Antibody variants against the protein Q58428

A histidine in a surface loop sat at the heart of the modelled site on the target, the protein with UniProt accession Q58428, and both chains of an antibody Fv gathered around it. Every structure and binding outcome here was computed, and nothing was measured.

Target sequence: SGGKDINYIEVNYEIKKGSLFPPGFVDCNENISYNDEVVLIKDDTFLGIGRALMSGFEMKKAKHGALVNIRNVKS

Starting Fv: VH: QITLKESGPTLVKPTQTLTLTCSFSGFSLTTSGMGVGWIRQPPGKALEWLAIIDYDDDKYHTTSLKTRLTISKDTSKNQVVLTMTNMDPVDTATYYCAREYWDSESGSDYFDYWGQGTTVTVSS VL: ELVLTQPPSVSAAPGQKVTISCSGSSKNIEDNYVSWYQQLPGTAPKLLIYDNNKRPSGIPDRFSGSKSGTSATLGITGLQTGDEADYYCGTWDSYRRGYVFGGGTELTVL

Here is the predicted structure of the unmutated complex.
Amino acid sequence: SGGKDINYIEVNYEIKKGSLFPPGFVDCNENISYNDEVVLIKDDTFLGIGRALMSGFEMKKAKHGALVNIRNVKS
Amino acid sequence: QITLKESGPTLVKPTQTLTLTCSFSGFSLTTSGMGVGWIRQPPGKALEWLAIIDYDDDKYHTTSLKTRLTISKDTSKNQVVLTMTNMDPVDTATYYCAREYWDSESGSDYFDYWGQGTTVTVSS
Amino acid sequence: ELVLTQPPSVSAAPGQKVTISCSGSSKNIEDNYVSWYQQLPGTAPKLLIYDNNKRPSGIPDRFSGSKSGTSATLGITGLQTGDEADYYCGTWDSYRRGYVFGGGTELTVL
């Protein structure tokens, strides 16, 4: 039941520090808010931490511009 | 050679609807990464972005004017049309259309070719 | 309130250099590419710098761009009287879901 309450963002690639753009985005918790800390995952594997640049609802619709500032990547 | 040209009325009355057409050549709005945007500039003031329409028919509008703006395209005619309702004297400006290049993979985003602009006066 | 802040004016003598700053935020400059536009008197804007620091064909290398954090800078060396113009930074704002321009900087060469 906690999975829906986690600020997750699912991506389709191995991330690096920088920005997440729409082509790399798969899905997210819609309830993420601007500037929230988010966890980036791929195939249920934790990849790193970022900061949301818009709401999760808007991320699911966005086709333009950076979605997340990726601050930390698991080494 | 890439060119864009704005056309439409140069004088409108308050409350009227402005319709501007951007006619372009040298590129197609069916090509990935291509878009056309509208930018205005009141006399002596800064550039203000108004709206963009992309090859993928995604549309974006400046928040403060979103309810007044409609943008559409006719890719077969190489035209983009901006409609702005309820014109007011403060909307007096030069209106530019410009080609937007956007690469979703890299995040590139810029206006590389601009029309000459058309000056629209909203007179009470 | 401006989303991207630029100094209203800058000036320098011919042959000197000048920098023009553009201050934004995490919503825009930090994660989105910055472009710079030159608007000569009475003309439409022209793309000067894209992707933070790249020059389109035909723009001389005395024009340069850089970005650090939430700020971007346009550099111009070897100033010429033909460089007198208004200069605008621009970038996508992810939060606003739209493009934003700075307020513009008037460059005077004296």

Residues are numbered sequentially along each chain, not by an antibody scheme. The histidine, target His64, met heavy-chain Tyr60, Glu100, Trp102 and Asp109, along with light-chain Trp92. Its neighbour Lys63 paired with aspartates in CDR-H2, while the light chain reached across target Ser19, Tyr34, Leu53, Glu58, Ala66 and Asn69. Each mutant was made from, and compared with, the best design up to that point, called the parent sequence.

Mutant 1. Heavy-chain W102F replaced a CDR-H3 tryptophan that lay against target Lys63 and His64. The mutation was predicted to be neutral and was not kept. Phenylalanine reached the same residues, suggesting that a smaller ring could do the packing work of the indole. Farther away, light-chain Arg97 lost its salt bridge to target Glu58 with no evident net cost.

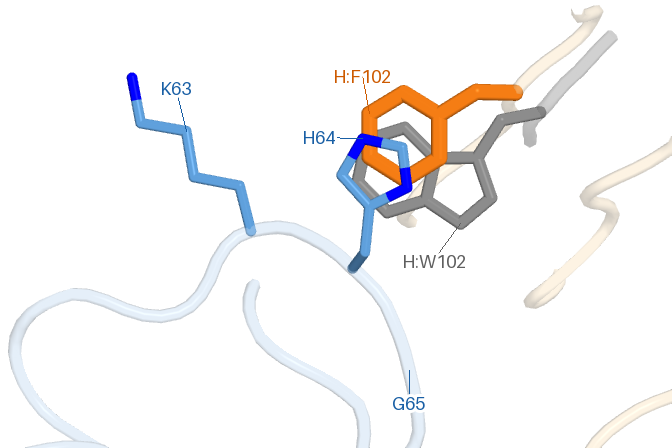
Heavy-chain W102F beside target Lys63, His64 and Gly65, with the old side chain in gray, the new one in orange and target residues in blue. Here and below, any dashes link polar atoms that lie close in one sampled model; the text follows the consensus of the predictions, so the two can differ.

Mutant 2. Heavy-chain W102N put a small amide in place of the same tryptophan on target Lys63 and His64. Predicted binding was about the same, so the parent sequence stood. Asparagine stayed against His64 but let go of Lys63, which gained packing from heavy-chain Asp56. Light-chain Tyr33 also met target Phe21, and such adjustments may have offset the missing ring.

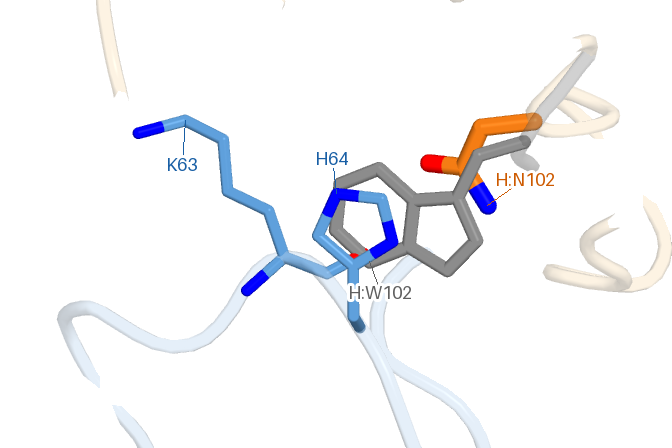
Heavy-chain W102N near target Lys63 and His64, with the old binder laid onto the new pose.

Mutant 3. Heavy-chain D109L changed a CDR-H3 aspartate that both touched and hydrogen-bonded to target His64. The predicted effect was negligible, and the aspartate stayed. Leucine preserved the packing, but its side chain cannot form a hydrogen bond. Heavy-chain Asp54 bonded to the histidine instead, so one nearby carboxylate probably stood in for another.

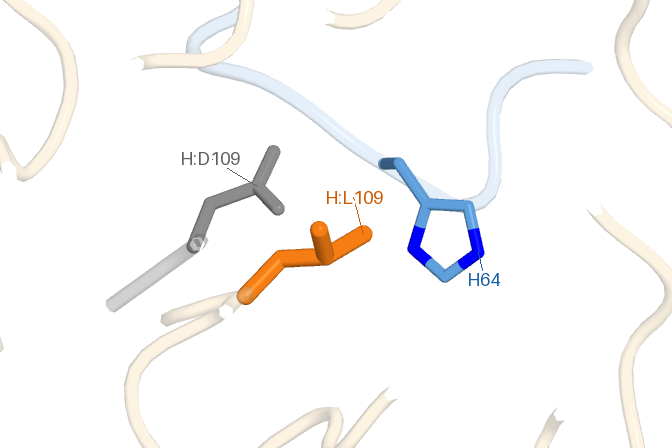
Heavy-chain D109L next to target His64.

Mutant 4. Heavy-chain W102Y exchanged the indole resting on target Lys63 and His64 for a phenol. This mutant was a better predicted binder and became the parent sequence. Tyrosine kept the His64 contact, gave up the one with Lys63 and made a hydrogen bond to the backbone of target Gly65. Heavy-chain Glu105 also settled against target Pro23. Since phenylalanine had brought both a ring and that Pro23 contact without benefit, the hydroxyl's bond to the backbone was the likeliest source of the gain.

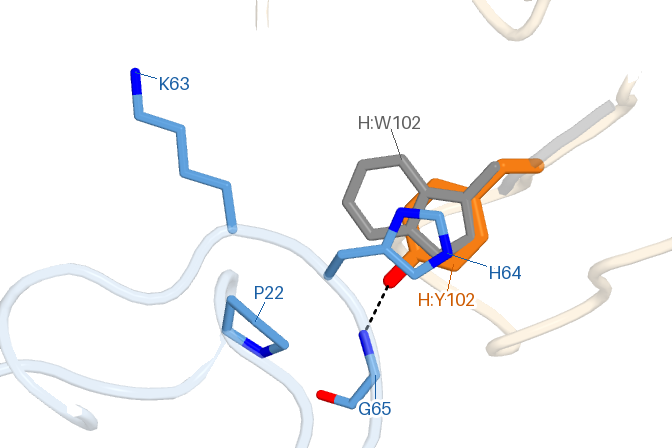
Heavy-chain W102Y among target Pro22, Lys63, His64 and Gly65.

Mutant 5. Light-chain K27A shortened a CDR-L1 lysine that leaned on target Tyr34. The predicted effect was positive and large, and the mutation was carried forward. Alanine only grazed target Tyr34 and Leu53, and no contacts appeared elsewhere, so the contacts did not explain the size of the gain. Possibly a long, flexible, charged side chain was costly to hold beside this rather nonpolar patch.

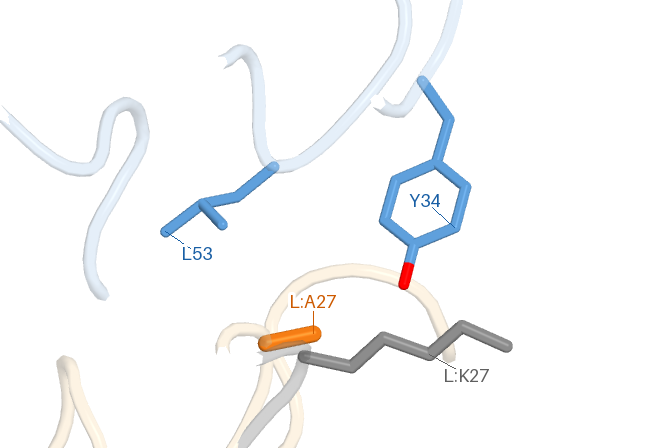
Light-chain K27A beside target Tyr34 and Leu53.

Mutant 6. Heavy-chain I52L + light-chain D31N altered an isoleucine with no consistent target contact and a well-connected CDR-L1 aspartate. The aspartate had bonded to target Ser19 through both backbone and side chain, bonded to Asn69, and rested against Leu53 and Asn69. Together the mutations were predicted to be neutral, and neither was kept. The new leucine only brushed target His64. Asparagine retained the Ser19 bonds and the packing but lost the bond to Asn69, while heavy-chain Asp56 gained a salt bridge to target Lys63. The charge at light-chain position 31 therefore seemed dispensable, although opposing effects of the two mutations could not be excluded.

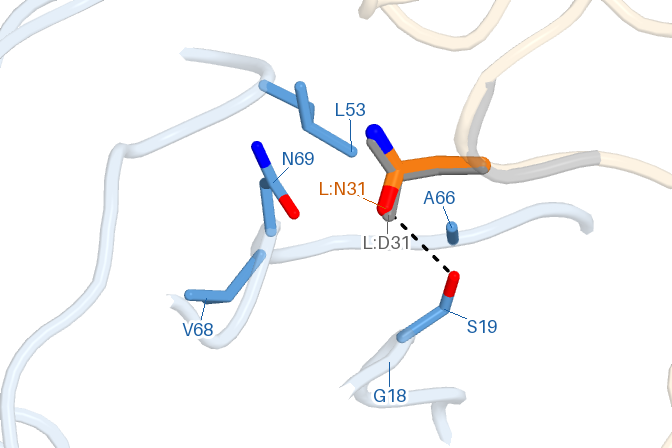
Light-chain D31N with target Ser19, Leu53, Asn69 and their neighbours.

Mutant 7. Light-chain Y95V replaced the CDR-L3 tyrosine that lay against target Tyr34. It was predicted to destabilize the complex strongly and was dropped. Valine still touched Tyr34, but nearby light-chain Arg97 lost both its packing and its salt bridge with target Glu58. The aromatic ring may have offered Tyr34 a broader face while also holding CDR-L3 in a shape that placed the arginine.

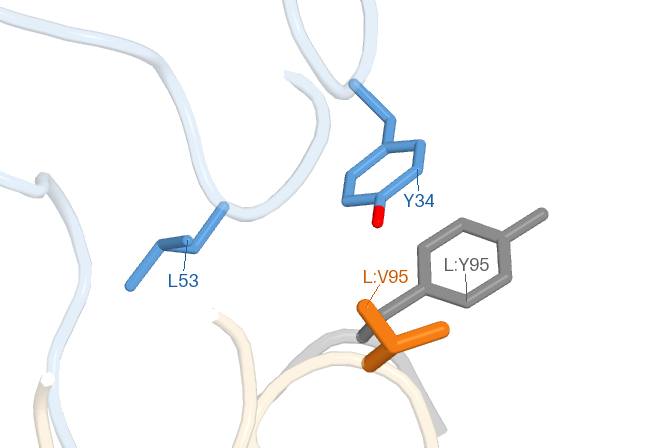
Light-chain Y95V near target Tyr34 and Leu53.

Mutant 8. Light-chain N32W + R97K changed an asparagine that hydrogen-bonded to the backbone of target Ala66 and the arginine that lay against target Glu58 in a salt bridge. The result was a far poorer predicted binder, leaving the parent sequence in place. The Fv could not be reliably positioned on the target, so no new contacts could be read. Tryptophan may have been too bulky so close to the target backbone, or lysine a poor substitute for arginine, but the effects could not be separated.

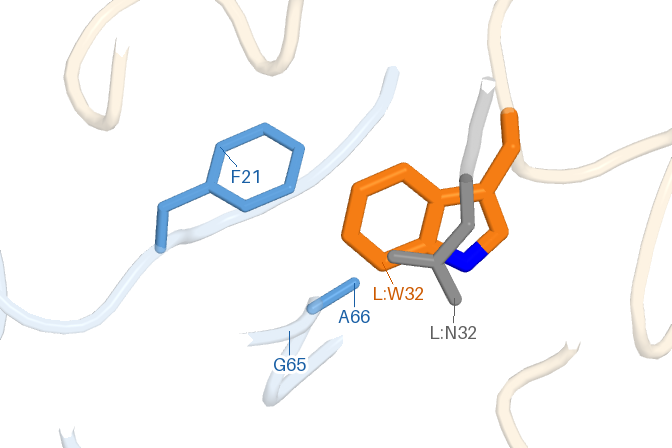
Light-chain N32W with target Phe21, Gly65 and Ala66.

Mutant 9. Light-chain D31T replaced the aspartate that bonded to target Ser19 and Asn69 and touched Leu53 and Asn69. The mutation was predicted to be beneficial and entered the parent sequence. Threonine kept the backbone bond to Ser19 and the packing, though the side-chain hydrogen bonds disappeared, and light-chain Ser94 now reached Leu53. A compact, branched side chain with a methyl group probably suited the leucine better than a carboxylate did. Removal of the charge alone seemed a weaker explanation, as the asparagine-bearing mutant 6 had shown no gain.

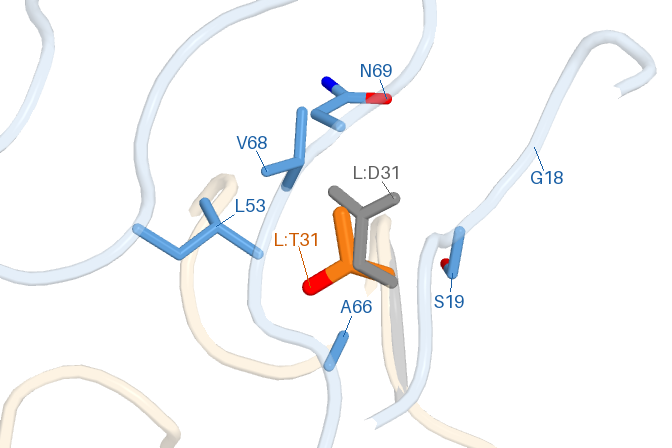
Light-chain D31T amid target residues including Ser19, Leu53 and Asn69.

Mutant 10. Heavy-chain D58M changed a CDR-H2 aspartate that lay along target Lys63 and formed a salt bridge with it. This left predicted binding essentially unchanged and was not adopted. Methionine still touched the lysine, without the charge pairing, and light-chain Ser94 drew away from target Leu53. Salt bridges near solvent often yield little net energy, so nonpolar contact with the lysine may have been a fair exchange.

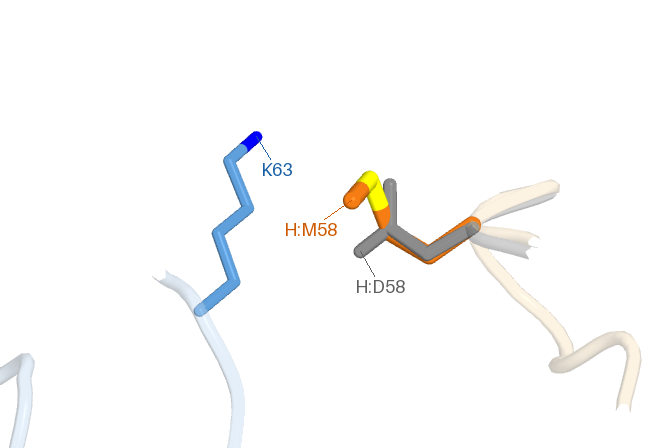
Heavy-chain D58M next to target Lys63.

Mutant 11. Light-chain T31N + W92Y replaced the threonine contacting target Ser19, Leu53 and Asn69, and the CDR-L3 tryptophan covering target His64 and Gly65. The predicted effect was negative, and both mutations were discarded. Asparagine added a side-chain bond to Ser19, and tyrosine still lay on His64 and Gly65. Although the heavy chain gained some contacts, its Glu105 left target Pro23, light-chain Glu30 lost a bond to Asn69, and light-chain Ser94 parted from Leu53. Giving up the threonine could account for the decline, in line with mutants 6 and 9, but the smaller ring may also have contributed.

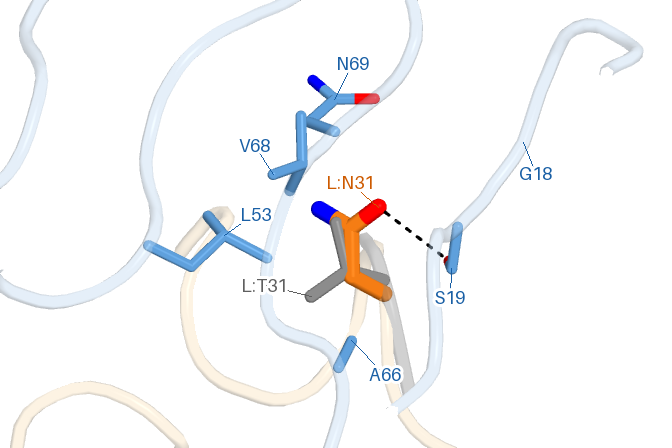
Light-chain T31N with target Ser19, Leu53, Asn69 and surrounding residues.

Mutant 12. Heavy-chain D58Y put an aromatic ring in place of the aspartate paired with target Lys63. The mutant was neither a better nor a poorer predicted binder, and the parent sequence was retained. Tyrosine rested against the lysine without a salt bridge, while heavy-chain Tyr60 bonded to the Lys63 backbone. As with methionine, packing apparently served about as well as charge here.

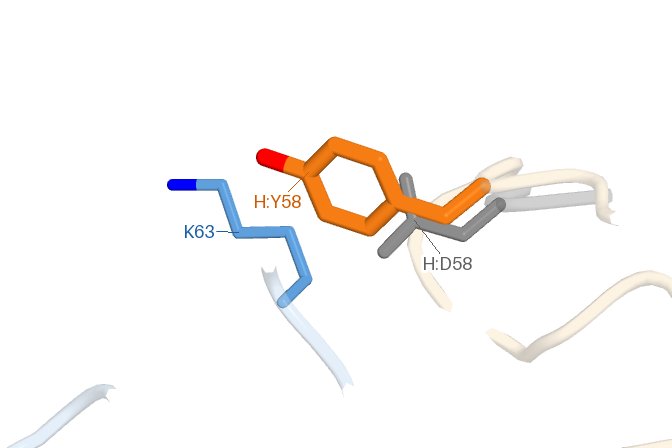
Heavy-chain D58Y beside target Lys63.

Mutant 13. Light-chain W92Q + R97Y changed the tryptophan over target His64 and Gly65 and the arginine paired with target Glu58. The combination was predicted to be strongly deleterious and was not kept. Glutamine scarcely reached His64 and Gly65, and tyrosine lay against target Met54 and Glu58 with no charge to offer. CDR-H3 was affected too, losing the bond from heavy-chain Tyr102 to Gly65 and its contacts with target Pro23. The tryptophan may have helped seat both chains on the histidine loop, though neither mutation was tried alone.

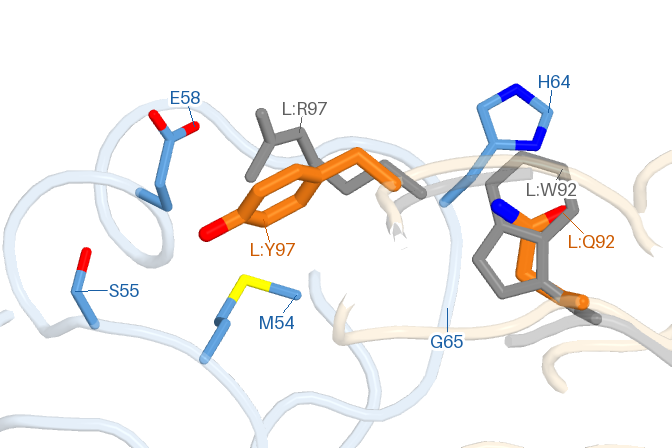
Light-chain W92Q + R97Y with target Met54, Ser55, Glu58, His64 and Gly65.

Mutant 14. Heavy-chain S104W + E105N altered adjacent CDR-H3 residues that both touched target Pro23. They were predicted neither to stabilize nor to destabilize the complex appreciably, and the parent sequence stayed. Tryptophan spread over target Pro22, Pro23 and Lys63, whereas asparagine hardly met Pro23. Light-chain Arg97 traded its Glu58 salt bridge for contact with target Met54 and a bond to the His64 backbone. These gains and losses may simply have cancelled.

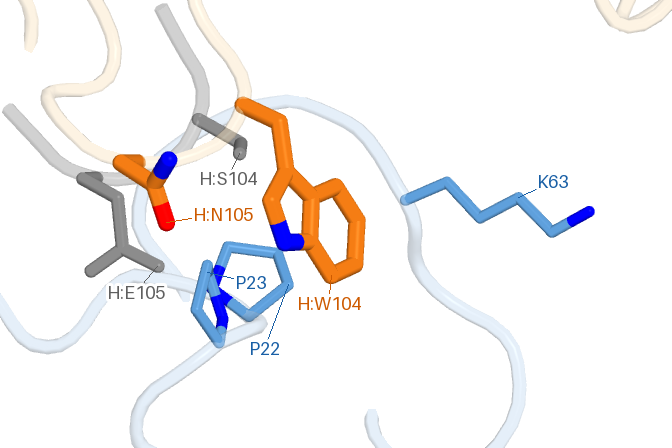
Heavy-chain S104W + E105N near target Pro22, Pro23 and Lys63.

The best design overall was mutant 9, carrying heavy-chain W102Y and light-chain K27A + D31T. It was a far better predicted binder than the starting Fv, and its interface was modelled with confidence.

Final Fv: VH: QITLKESGPTLVKPTQTLTLTCSFSGFSLTTSGMGVGWIRQPPGKALEWLAIIDYDDDKYHTTSLKTRLTISKDTSKNQVVLTMTNMDPVDTATYYCAREYYDSESGSDYFDYWGQGTTVTVSS VL: ELVLTQPPSVSAAPGQKVTISCSGSSANIETNYVSWYQQLPGTAPKLLIYDNNKRPSGIPDRFSGSKSGTSATLGITGLQTGDEADYYCGTWDSYRRGYVFGGGTELTVL

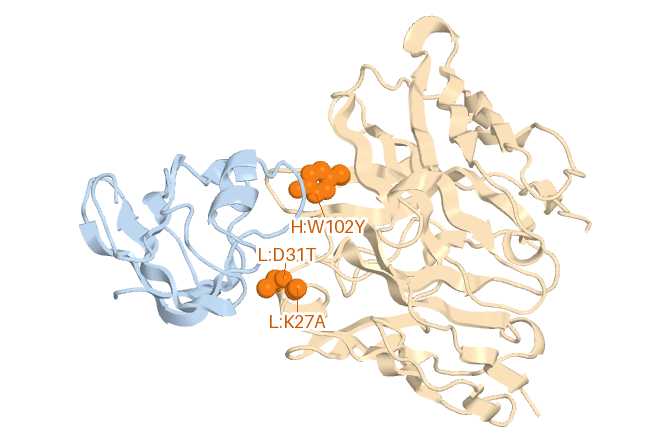
The whole final complex, with the target in pale blue, the binder in pale orange and the side chains that differ from the start as orange spheres.

The predictions favored a binder that enclosed the target loop from Lys63 to Ala66 with aromatic rings and bonded to its backbone. Tyrosine was the preferred residue of those tried at heavy-chain 102, where it both touched His64 and bonded to Gly65. Heavy-chain Tyr60 and light-chain Trp92 supplied the other rings, and light-chain Asn32 and Ser94 bonded to Ala66. Around target Tyr34 and Leu53, the models preferred a small alanine at light-chain 27, threonine at 31 and the aromatic tyrosine at 95. Heavy-chain 58 and 109 tolerated uncharged replacements, and added bulk at heavy-chain 104, tried alongside a change at 105, brought no predicted gain.

The choices to avoid, by these predictions, were lysine at light-chain 27 and a small aliphatic residue such as valine at 95. Light-chain Asn32, Trp92 and Arg97, the last facing target Glu58, also looked best left alone: every mutant that changed any of them was a poorer predicted binder, although each was changed only as part of a pair.